The target was an F-box associated domain-containing protein from Caenorhabditis remanei.

Target sequence: MLSFNIEHVHFTRSISKKLFNRFLKHWIRGSNPRLQCMFLSIDKIDSVNGEIYLKGIDWIEMSEEAKRDIRQKRRLSVSVDMIQIRRTDGTTAVIGTNDSGNILHVRFIVLH

Starting antibody Fv, numbered sequentially along each chain: VH: QVQLVQSGAEVKKPGASVKVSCKASGYTFTKSAIHWVRQAPGQGLEWMGYINPKDGETKYHQNFKDRVTMTRDTSISTAYMELSRLRSDDTAVYYCARLDYSGKTSSGRGYWGQGTTVTVSS VL: DIVMSQSPSSLSASVGDRVTITCKSSQSLYSSKDDENYLAWYQQKPGKSPKLLIYWADTRASGVPDRFSGSGSGTDFTLTISSLQPEDFATYYCQQGYDGVTFGQGTKLEIK

Co-folded model of the target and the binder:
Amino acid sequence: MLSFNIEHVHFTRSISKKLFNRFLKHWIRGSNPRLQCMFLSIDKIDSVNGEIYLKGIDWIEMSEEAKRDIRQKRRLSVSVDMIQIRRTDGTTAVIGTNDSGNILHVRFIVLH
Amino acid sequence: QVQLVQSGAEVKKPGASVKVSCKASGYTFTKSAIHWVRQAPGQGLEWMGYINPKDGETKYHQNFKDRVTMTRDTSISTAYMELSRLRSDDTAVYYCARLDYSGKTSSGRGYWGQGTTVTVSS
Amino acid sequence: DIVMSQSPSSLSASVGDRVTITCKSSQSLYSSKDDENYLAWYQQKPGKSPKLLIYWADTRASGVPDRFSGSGSGTDFTLTISSLQPEDFATYYCQQGYDGVTFGQGTKLEIK
């Protein structure tokens, strides 16, 4: 679905929740091995019922200490929330989110 | 890891009130609603309502609307459920829960508290 | 309230059996906006809190064995256990999250 051979990607337009979910599933299986950071926006859903972009994904809650460390290292706003996912080879990525009304701003960051 | 830890068992007389606490850890408290569900002895699960910790918005089931108050204190990541004018048929185990439909927990218990037994007897 | 009716109320089965439990809602649980059915299945053992098995009708929660599967759409839903294990003897509940929350009355699965 989303397939890149570059390290940094920035989408200036909203992409669909389902497309981002597919990207995450493919990345977990090893696609986009050079990708380090991706910036995008998706339409927000009601957080009370969970997030469609995370459907079927084994994501990991992060402690506030871990989130604070990433925010400082990456110069992110204190309003950015985060979860972790892991690729099959053990590589970890963080999905940083910032809620802006009907839009969820997303920063996908591969950790090394 | 995600945990919801509830306050201890309570014994109350009819007409009293009870306030049960639910302390969240292992995630951003304001990210998910906290639901309250009770279970009378030998009975099924009965939803009481939820609180959205981000803004304090609540939704109560009509059966409890006049007697339940749900609050939270974001500074200590804690939600509260208070049930007033207790009756003997309010005897139950009271659970707090995240009813998220996605995500991983390390133990499979990160969505529900351990339960708080409230006994109402004269 | 959306009424959730489970069938059967109880059943006896042996280890290795295939078991099906059905759940009917009084209203459709399908969201055209999200293209999802807001139906979950829970397992509860005596003295324990409920454990999520299936969400959005057909998606297994993390760590749930492959023998558990969910299916259905709209008003009719099924939980299937393909090969019953000793640890599966419990009470099972369906839950709608479309409008407020309602649980089914439960299905008690006992050893034969």

Every structure here, and every gain, loss or lack of effect, was computed rather than measured.

The first mutant combined VH Y27H with VL E36Y and ranked worse than the starting design, which served as the template. VH Tyr27 had rested against target Glu61, and VL Glu36 had formed a salt bridge with target Lys55. The mutant could not be placed reliably on the target. Losing the charge pair was a plausible cause, but the two changes were not tested separately.

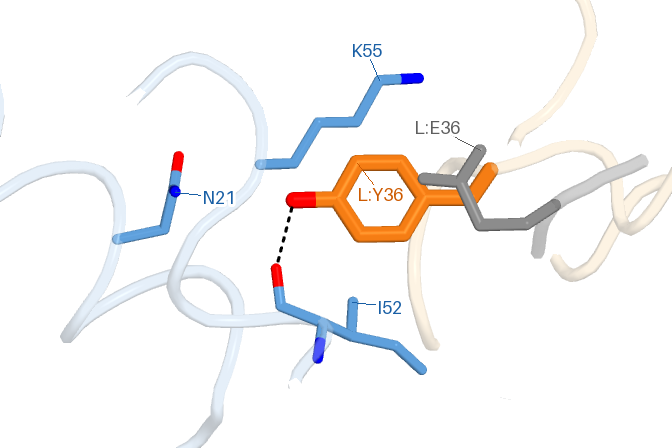
VL E36Y near target Asn21, Ile52 and Lys55, with the old side chain gray, the new one orange and target residues blue. These views use one predicted model apiece and draw its polar contacts as dashes; the text goes by what most predictions agree on, which may be fewer bonds.

VL T59N was predicted to diminish binding. VL Thr59 had only grazed target Lys55 and Gly56, whereas asparagine lay against Lys55. Closer contact thus brought no benefit, perhaps because the longer, polar amide fitted this spot poorly.

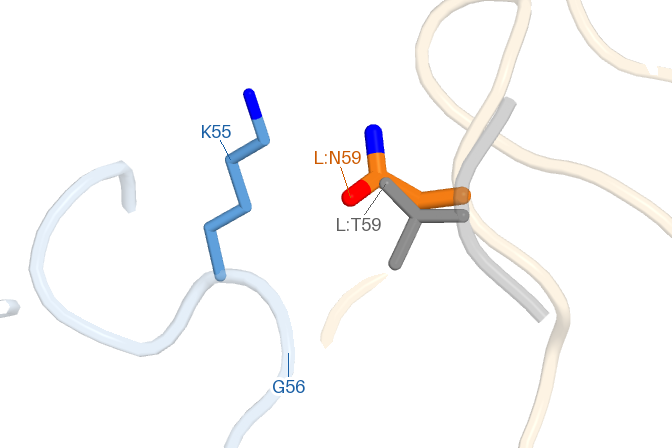
VL T59N beside target Lys55 and Gly56.

VL D35S was predicted to be harmless, though no improvement, and was not kept. Serine gave up the salt bridge from VL Asp35 to target Lys18 and scarcely reached that residue. Elsewhere, VH Val2 left target Glu61, while VL Asp58 gained a salt bridge to target Lys55 that may have offset the losses.

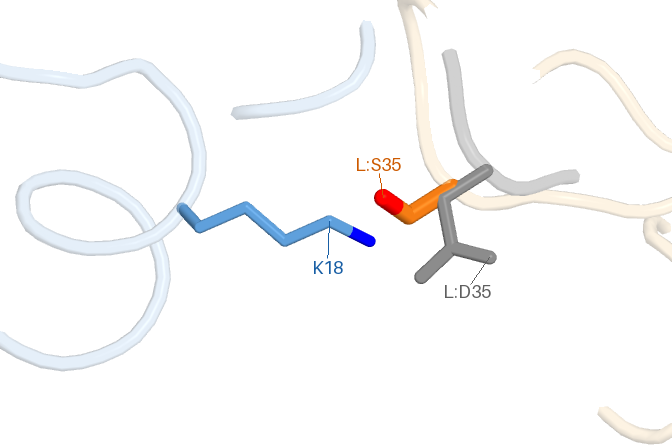
VL D35S with target Lys18.

The VL T59I mutant ranked worse than the template. Threonine had sat at the edge of target Lys55 and Gly56, but the isoleucine complex was too uncertain for its contacts to be read. Together with the asparagine result, this suggested that a larger side chain was unwelcome here, whether polar or hydrophobic.

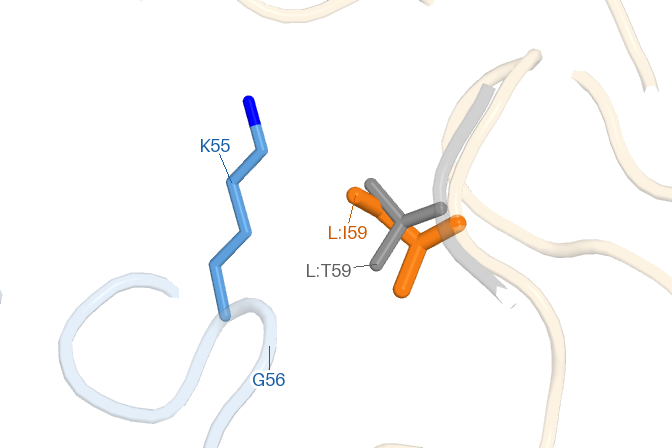
VL T59I next to target Lys55 and Gly56.

The framework change VL Y55F was predicted to be harmful. VL Tyr55 had hydrogen-bonded to the backbone of target Gly56, and phenylalanine, lacking the hydroxyl, kept no stable contact. The binder shifted, gaining contacts with target Lys17, Lys18 and Ile52 but losing those from VH Val2 and Tyr27 to target Glu61 and from VH Thr28 to target Lys67. The hydroxyl probably helped to set the binder's orientation.

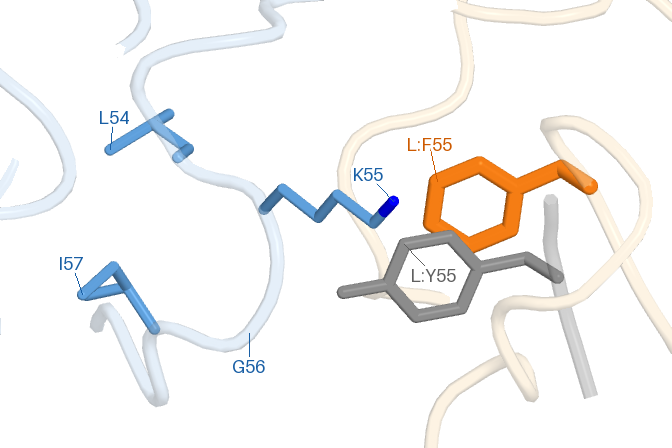
VL Y55F with target Leu54, Lys55, Gly56 and Ile57.

Pairing VH R98Y with VL E36Y gave a mutant that ranked far worse. The changes removed the salt bridges from VH Arg98 to target Glu61 and from VL Glu36 to target Lys55, and no dependable model of the complex emerged. Neutral rings were probably poor substitutes for these charges, although the share of each change remained unknown.

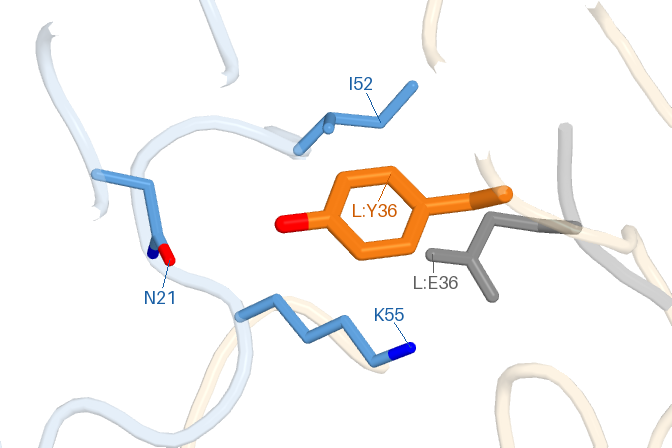
VL E36Y among target Asn21, Ile52 and Lys55.

VH S102T left predicted binding about the same. VH Ser102 had touched target Leu54, while threonine found no lasting partner. That contact therefore seemed to count for little, and the template kept its serine.

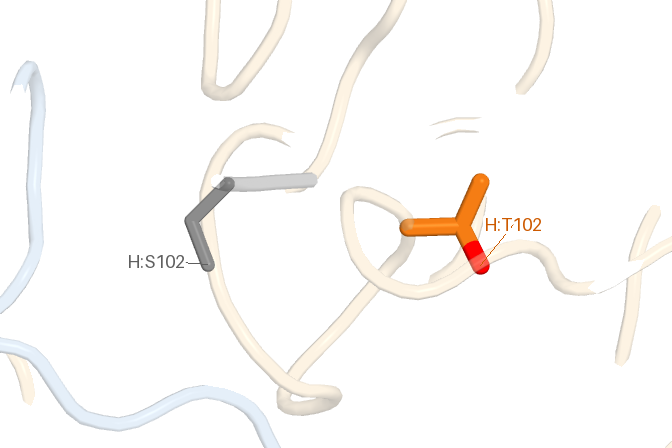
VH S102T, with the old binder laid onto the new pose and no target residue near enough to draw.

VL D34N was predicted to be neutral and was not adopted. Aspartate and asparagine both leaned on target Ile52. They are close in shape, so this contact apparently did not depend on the negative charge.

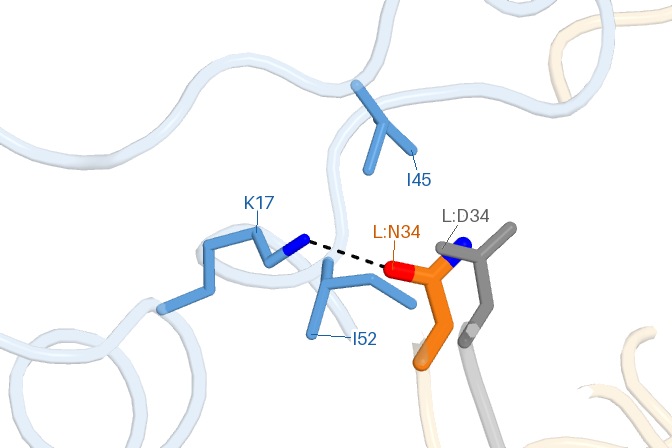
VL D34N with target Lys17, Ile45 and Ile52.

With VH Y101G, the ranking hardly moved, and the template stayed as it was. VH Tyr101 had only brushed target Asn49, and glycine made no persistent contact. New interactions appeared from VH Ser107 to target Trp59, VH Arg109 to target Asp58 and VL Asp35 to target Lys18, without a net benefit. The ring seemed dispensable in this template.

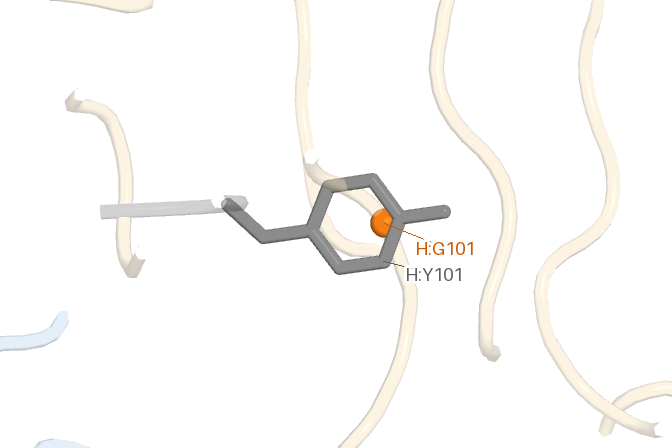
VH Y101G, with the old binder superimposed on the new pose and no target residue within drawing range.

VH T105S ranked level with the template and was set aside. Neither residue engaged the target steadily, which could explain why losing a methyl group mattered so little. Added contacts from VL Tyr55 and Asp58 to target Lys55, and from VL Trp56 to target Gly50, did not lift the ranking.

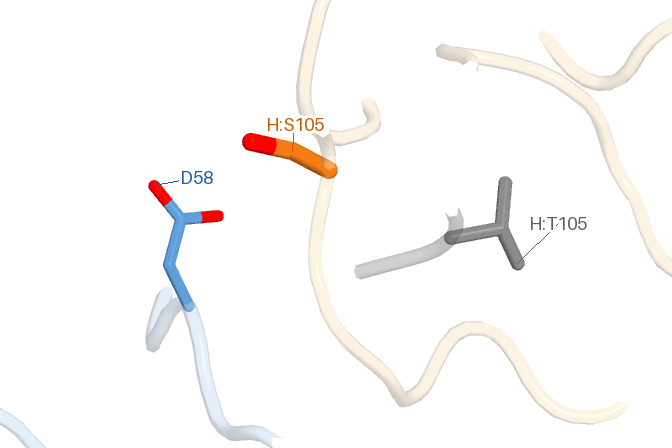
VH T105S near target Asp58, with the old binder laid onto the new pose.

VL G97K made little difference to predicted binding and was not retained. Glycine had skimmed target Asn49, and the much longer lysine still only skimmed target Val48 and Asn49. The binder moved, bringing VH Ser102 to target Trp59, VL Asp34 to target Lys17 and VL Glu36 to target Ile52, in what seemed an equally acceptable arrangement.

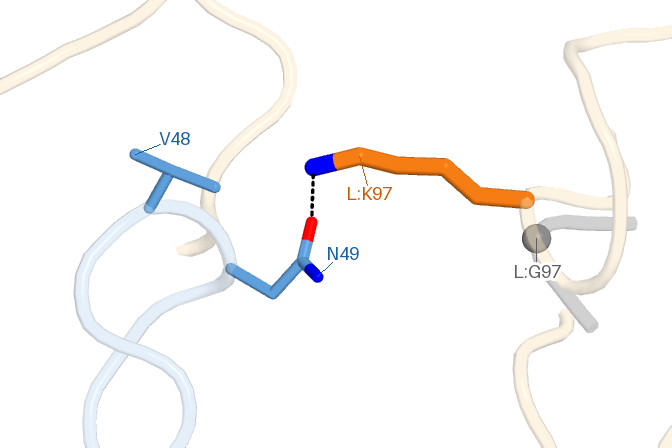
VL G97K beside target Val48 and Asn49.

VL W56M was predicted to boost binding, and this mutant became the template. Methionine lay against target Ile52 and Lys55, as tryptophan had. The gains came elsewhere: a backbone hydrogen bond between VH Ser107 and target Trp59, and salt bridges from VH Arg109 to target Asp58 and VL Asp34 to target Lys17. A slimmer, flexible side chain may have let the surrounding loops settle better. However, each of these contacts had also appeared in a neutral mutant, so they did not fully explain the result.

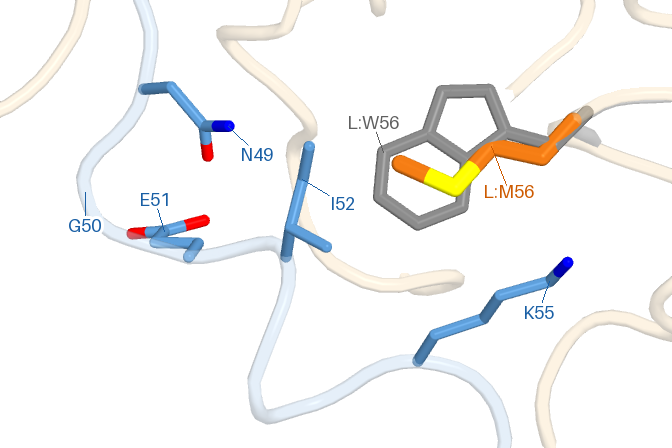
VL W56M with target Asn49, Gly50, Glu51, Ile52 and Lys55.

Together, VH S32Y and VH R109K were predicted to be helpful, and both were carried forward. VH Ser32 had lacked a stable partner, whereas tyrosine reached target Glu51, lying against it and forming a hydrogen bond. VH Lys109 preserved arginine's contact with target Trp59 and the hydrogen bond to its backbone, but not the salt bridge to target Asp58. VH Lys31 gained salt bridges to target Glu51 and Asp81, although VH Asp100 came close to the like charge of Glu51. The tyrosine's reach offered a plausible explanation, but neither change could be credited alone.

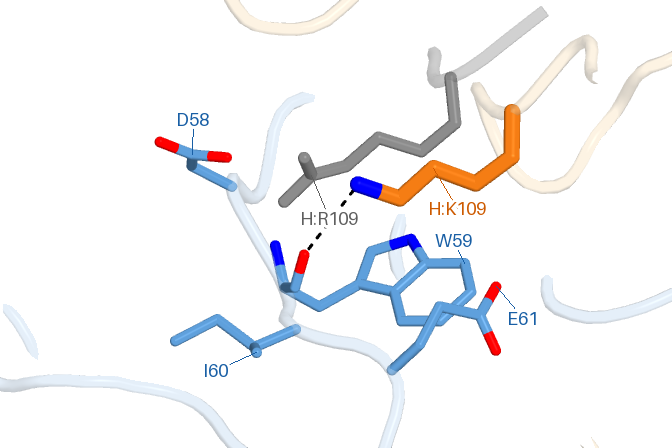
VH R109K with target Asp58, Trp59, Ile60 and Glu61.

On this template, VH K109F was predicted to diminish binding sharply. Phenylalanine could not donate lysine's hydrogen bond to the backbone of target Trp59, and it held no steady contact. The binder shifted, separating VH Tyr101 from target Val48 and VH Ser107 from target Glu51. New contacts at target Glu61 and Trp59, and relief of the repulsion at VH Asp100, did not compensate. The site appeared to need a flexible, positively charged donor.

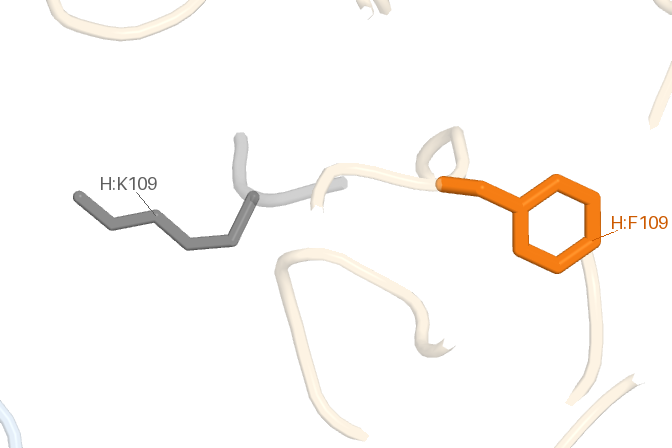
VH K109F, with the old binder overlaid on the new pose and no target residue close enough to show.

VL T59A ranked better and joined the template. Alanine sat against target Lys55, as threonine did in this background. VL Tyr55 also met that lysine, salt bridges formed from VH Lys104 to target Asp46 and VH Lys109 to target Asp58, and VH Asp100 no longer crowded target Glu51. A smaller side chain may have allowed a closer fit, consistent with the poorer ranking of asparagine and isoleucine on the starting design.

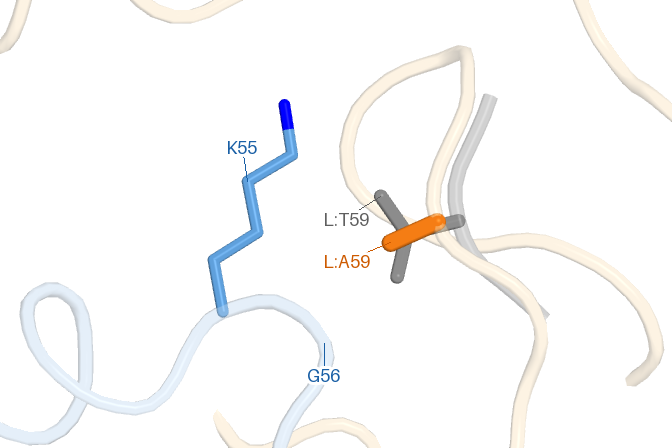
VL T59A beside target Lys55 and Gly56.

The combination of VH R98N and VL K33Y was predicted to be harmful. VH Asn98 lost arginine's salt bridge to target Glu61, and VL Tyr33 touched target Asp46 where lysine had touched target Ile45. The bridge from VH Lys104 to target Asp46 also disappeared, as did close packing between VH Lys31 and target Asp81. Both mutants lacking VH Arg98 ranked lower, which suggested that its charge mattered, but each carried a second change.

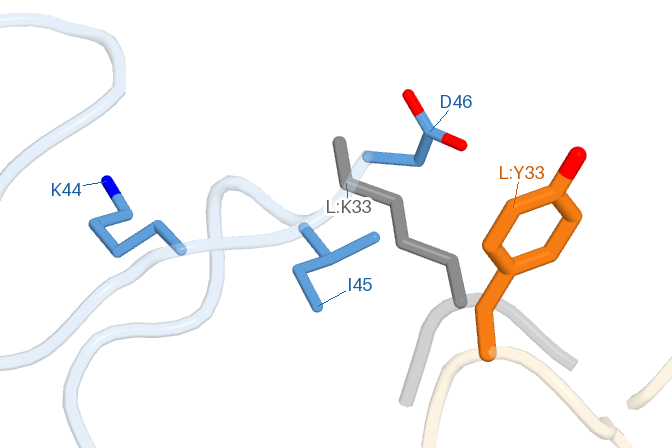
VL K33Y with target Lys44, Ile45 and Asp46.

VL S31Y ranked about the same as the template and was not kept. Serine had made no regular contact, while tyrosine rested on target Asp46 and hydrogen-bonded to it. The contacts did not explain why this brought no advantage.

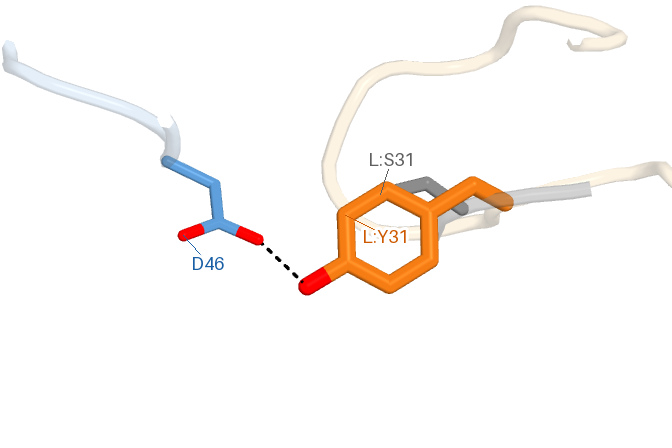
VL S31Y next to target Asp46.

The best design overall carried VH S32Y, VH R109K, VL W56M and VL T59A. It ranked far better than the start, and its interface was predicted with moderate confidence.

Final sequence: VH: QVQLVQSGAEVKKPGASVKVSCKASGYTFTKYAIHWVRQAPGQGLEWMGYINPKDGETKYHQNFKDRVTMTRDTSISTAYMELSRLRSDDTAVYYCARLDYSGKTSSGKGYWGQGTTVTVSS VL: DIVMSQSPSSLSASVGDRVTITCKSSQSLYSSKDDENYLAWYQQKPGKSPKLLIYMADARASGVPDRFSGSGSGTDFTLTISSLQPEDFATYYCQQGYDGVTFGQGTKLEIK

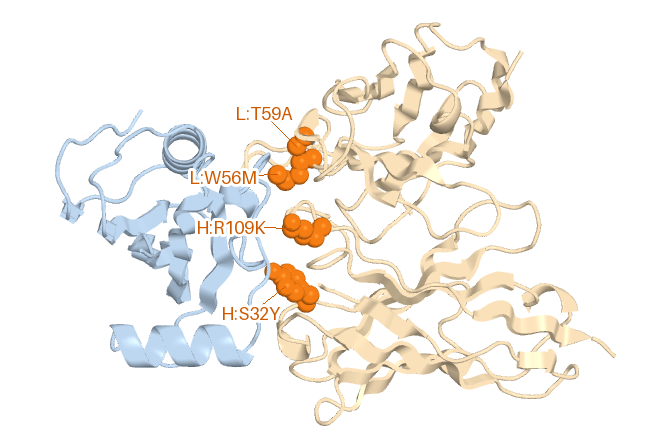
The whole final complex, with the target pale blue, the binder pale orange and side chains that differ from the start as orange spheres.

The predictions favored a binder that matched both the acidic and the basic parts of this site. VH supplied the positive charges: Lys31 for target Glu51 and Asp81, Arg98 for target Glu61, Lys104 for target Asp46, and Lys109 for target Asp58 and the Trp59 backbone. Hydroxyl-bearing residues added hydrogen bonds, VH Tyr32 to target Glu51 and VH Thr28 to target Glu64 and Lys67. VL supplied the negative charges, with its Asp35, Glu36 and Asp58 together meeting target Lys17, Lys18 and Lys55. Most of these pairings were never tested singly, and VL Asp35 was replaceable in the starting design.

Around target Lys55 and Gly56, the predictions favored a tyrosine with its hydroxyl at VL 55, a flexible methionine over tryptophan at VL 56, and a small alanine at VL 59. They argued against larger residues at VL 59, phenylalanine at VL 55 or VH 109 and, less certainly, removing the charges of VH Arg98 and VL Glu36.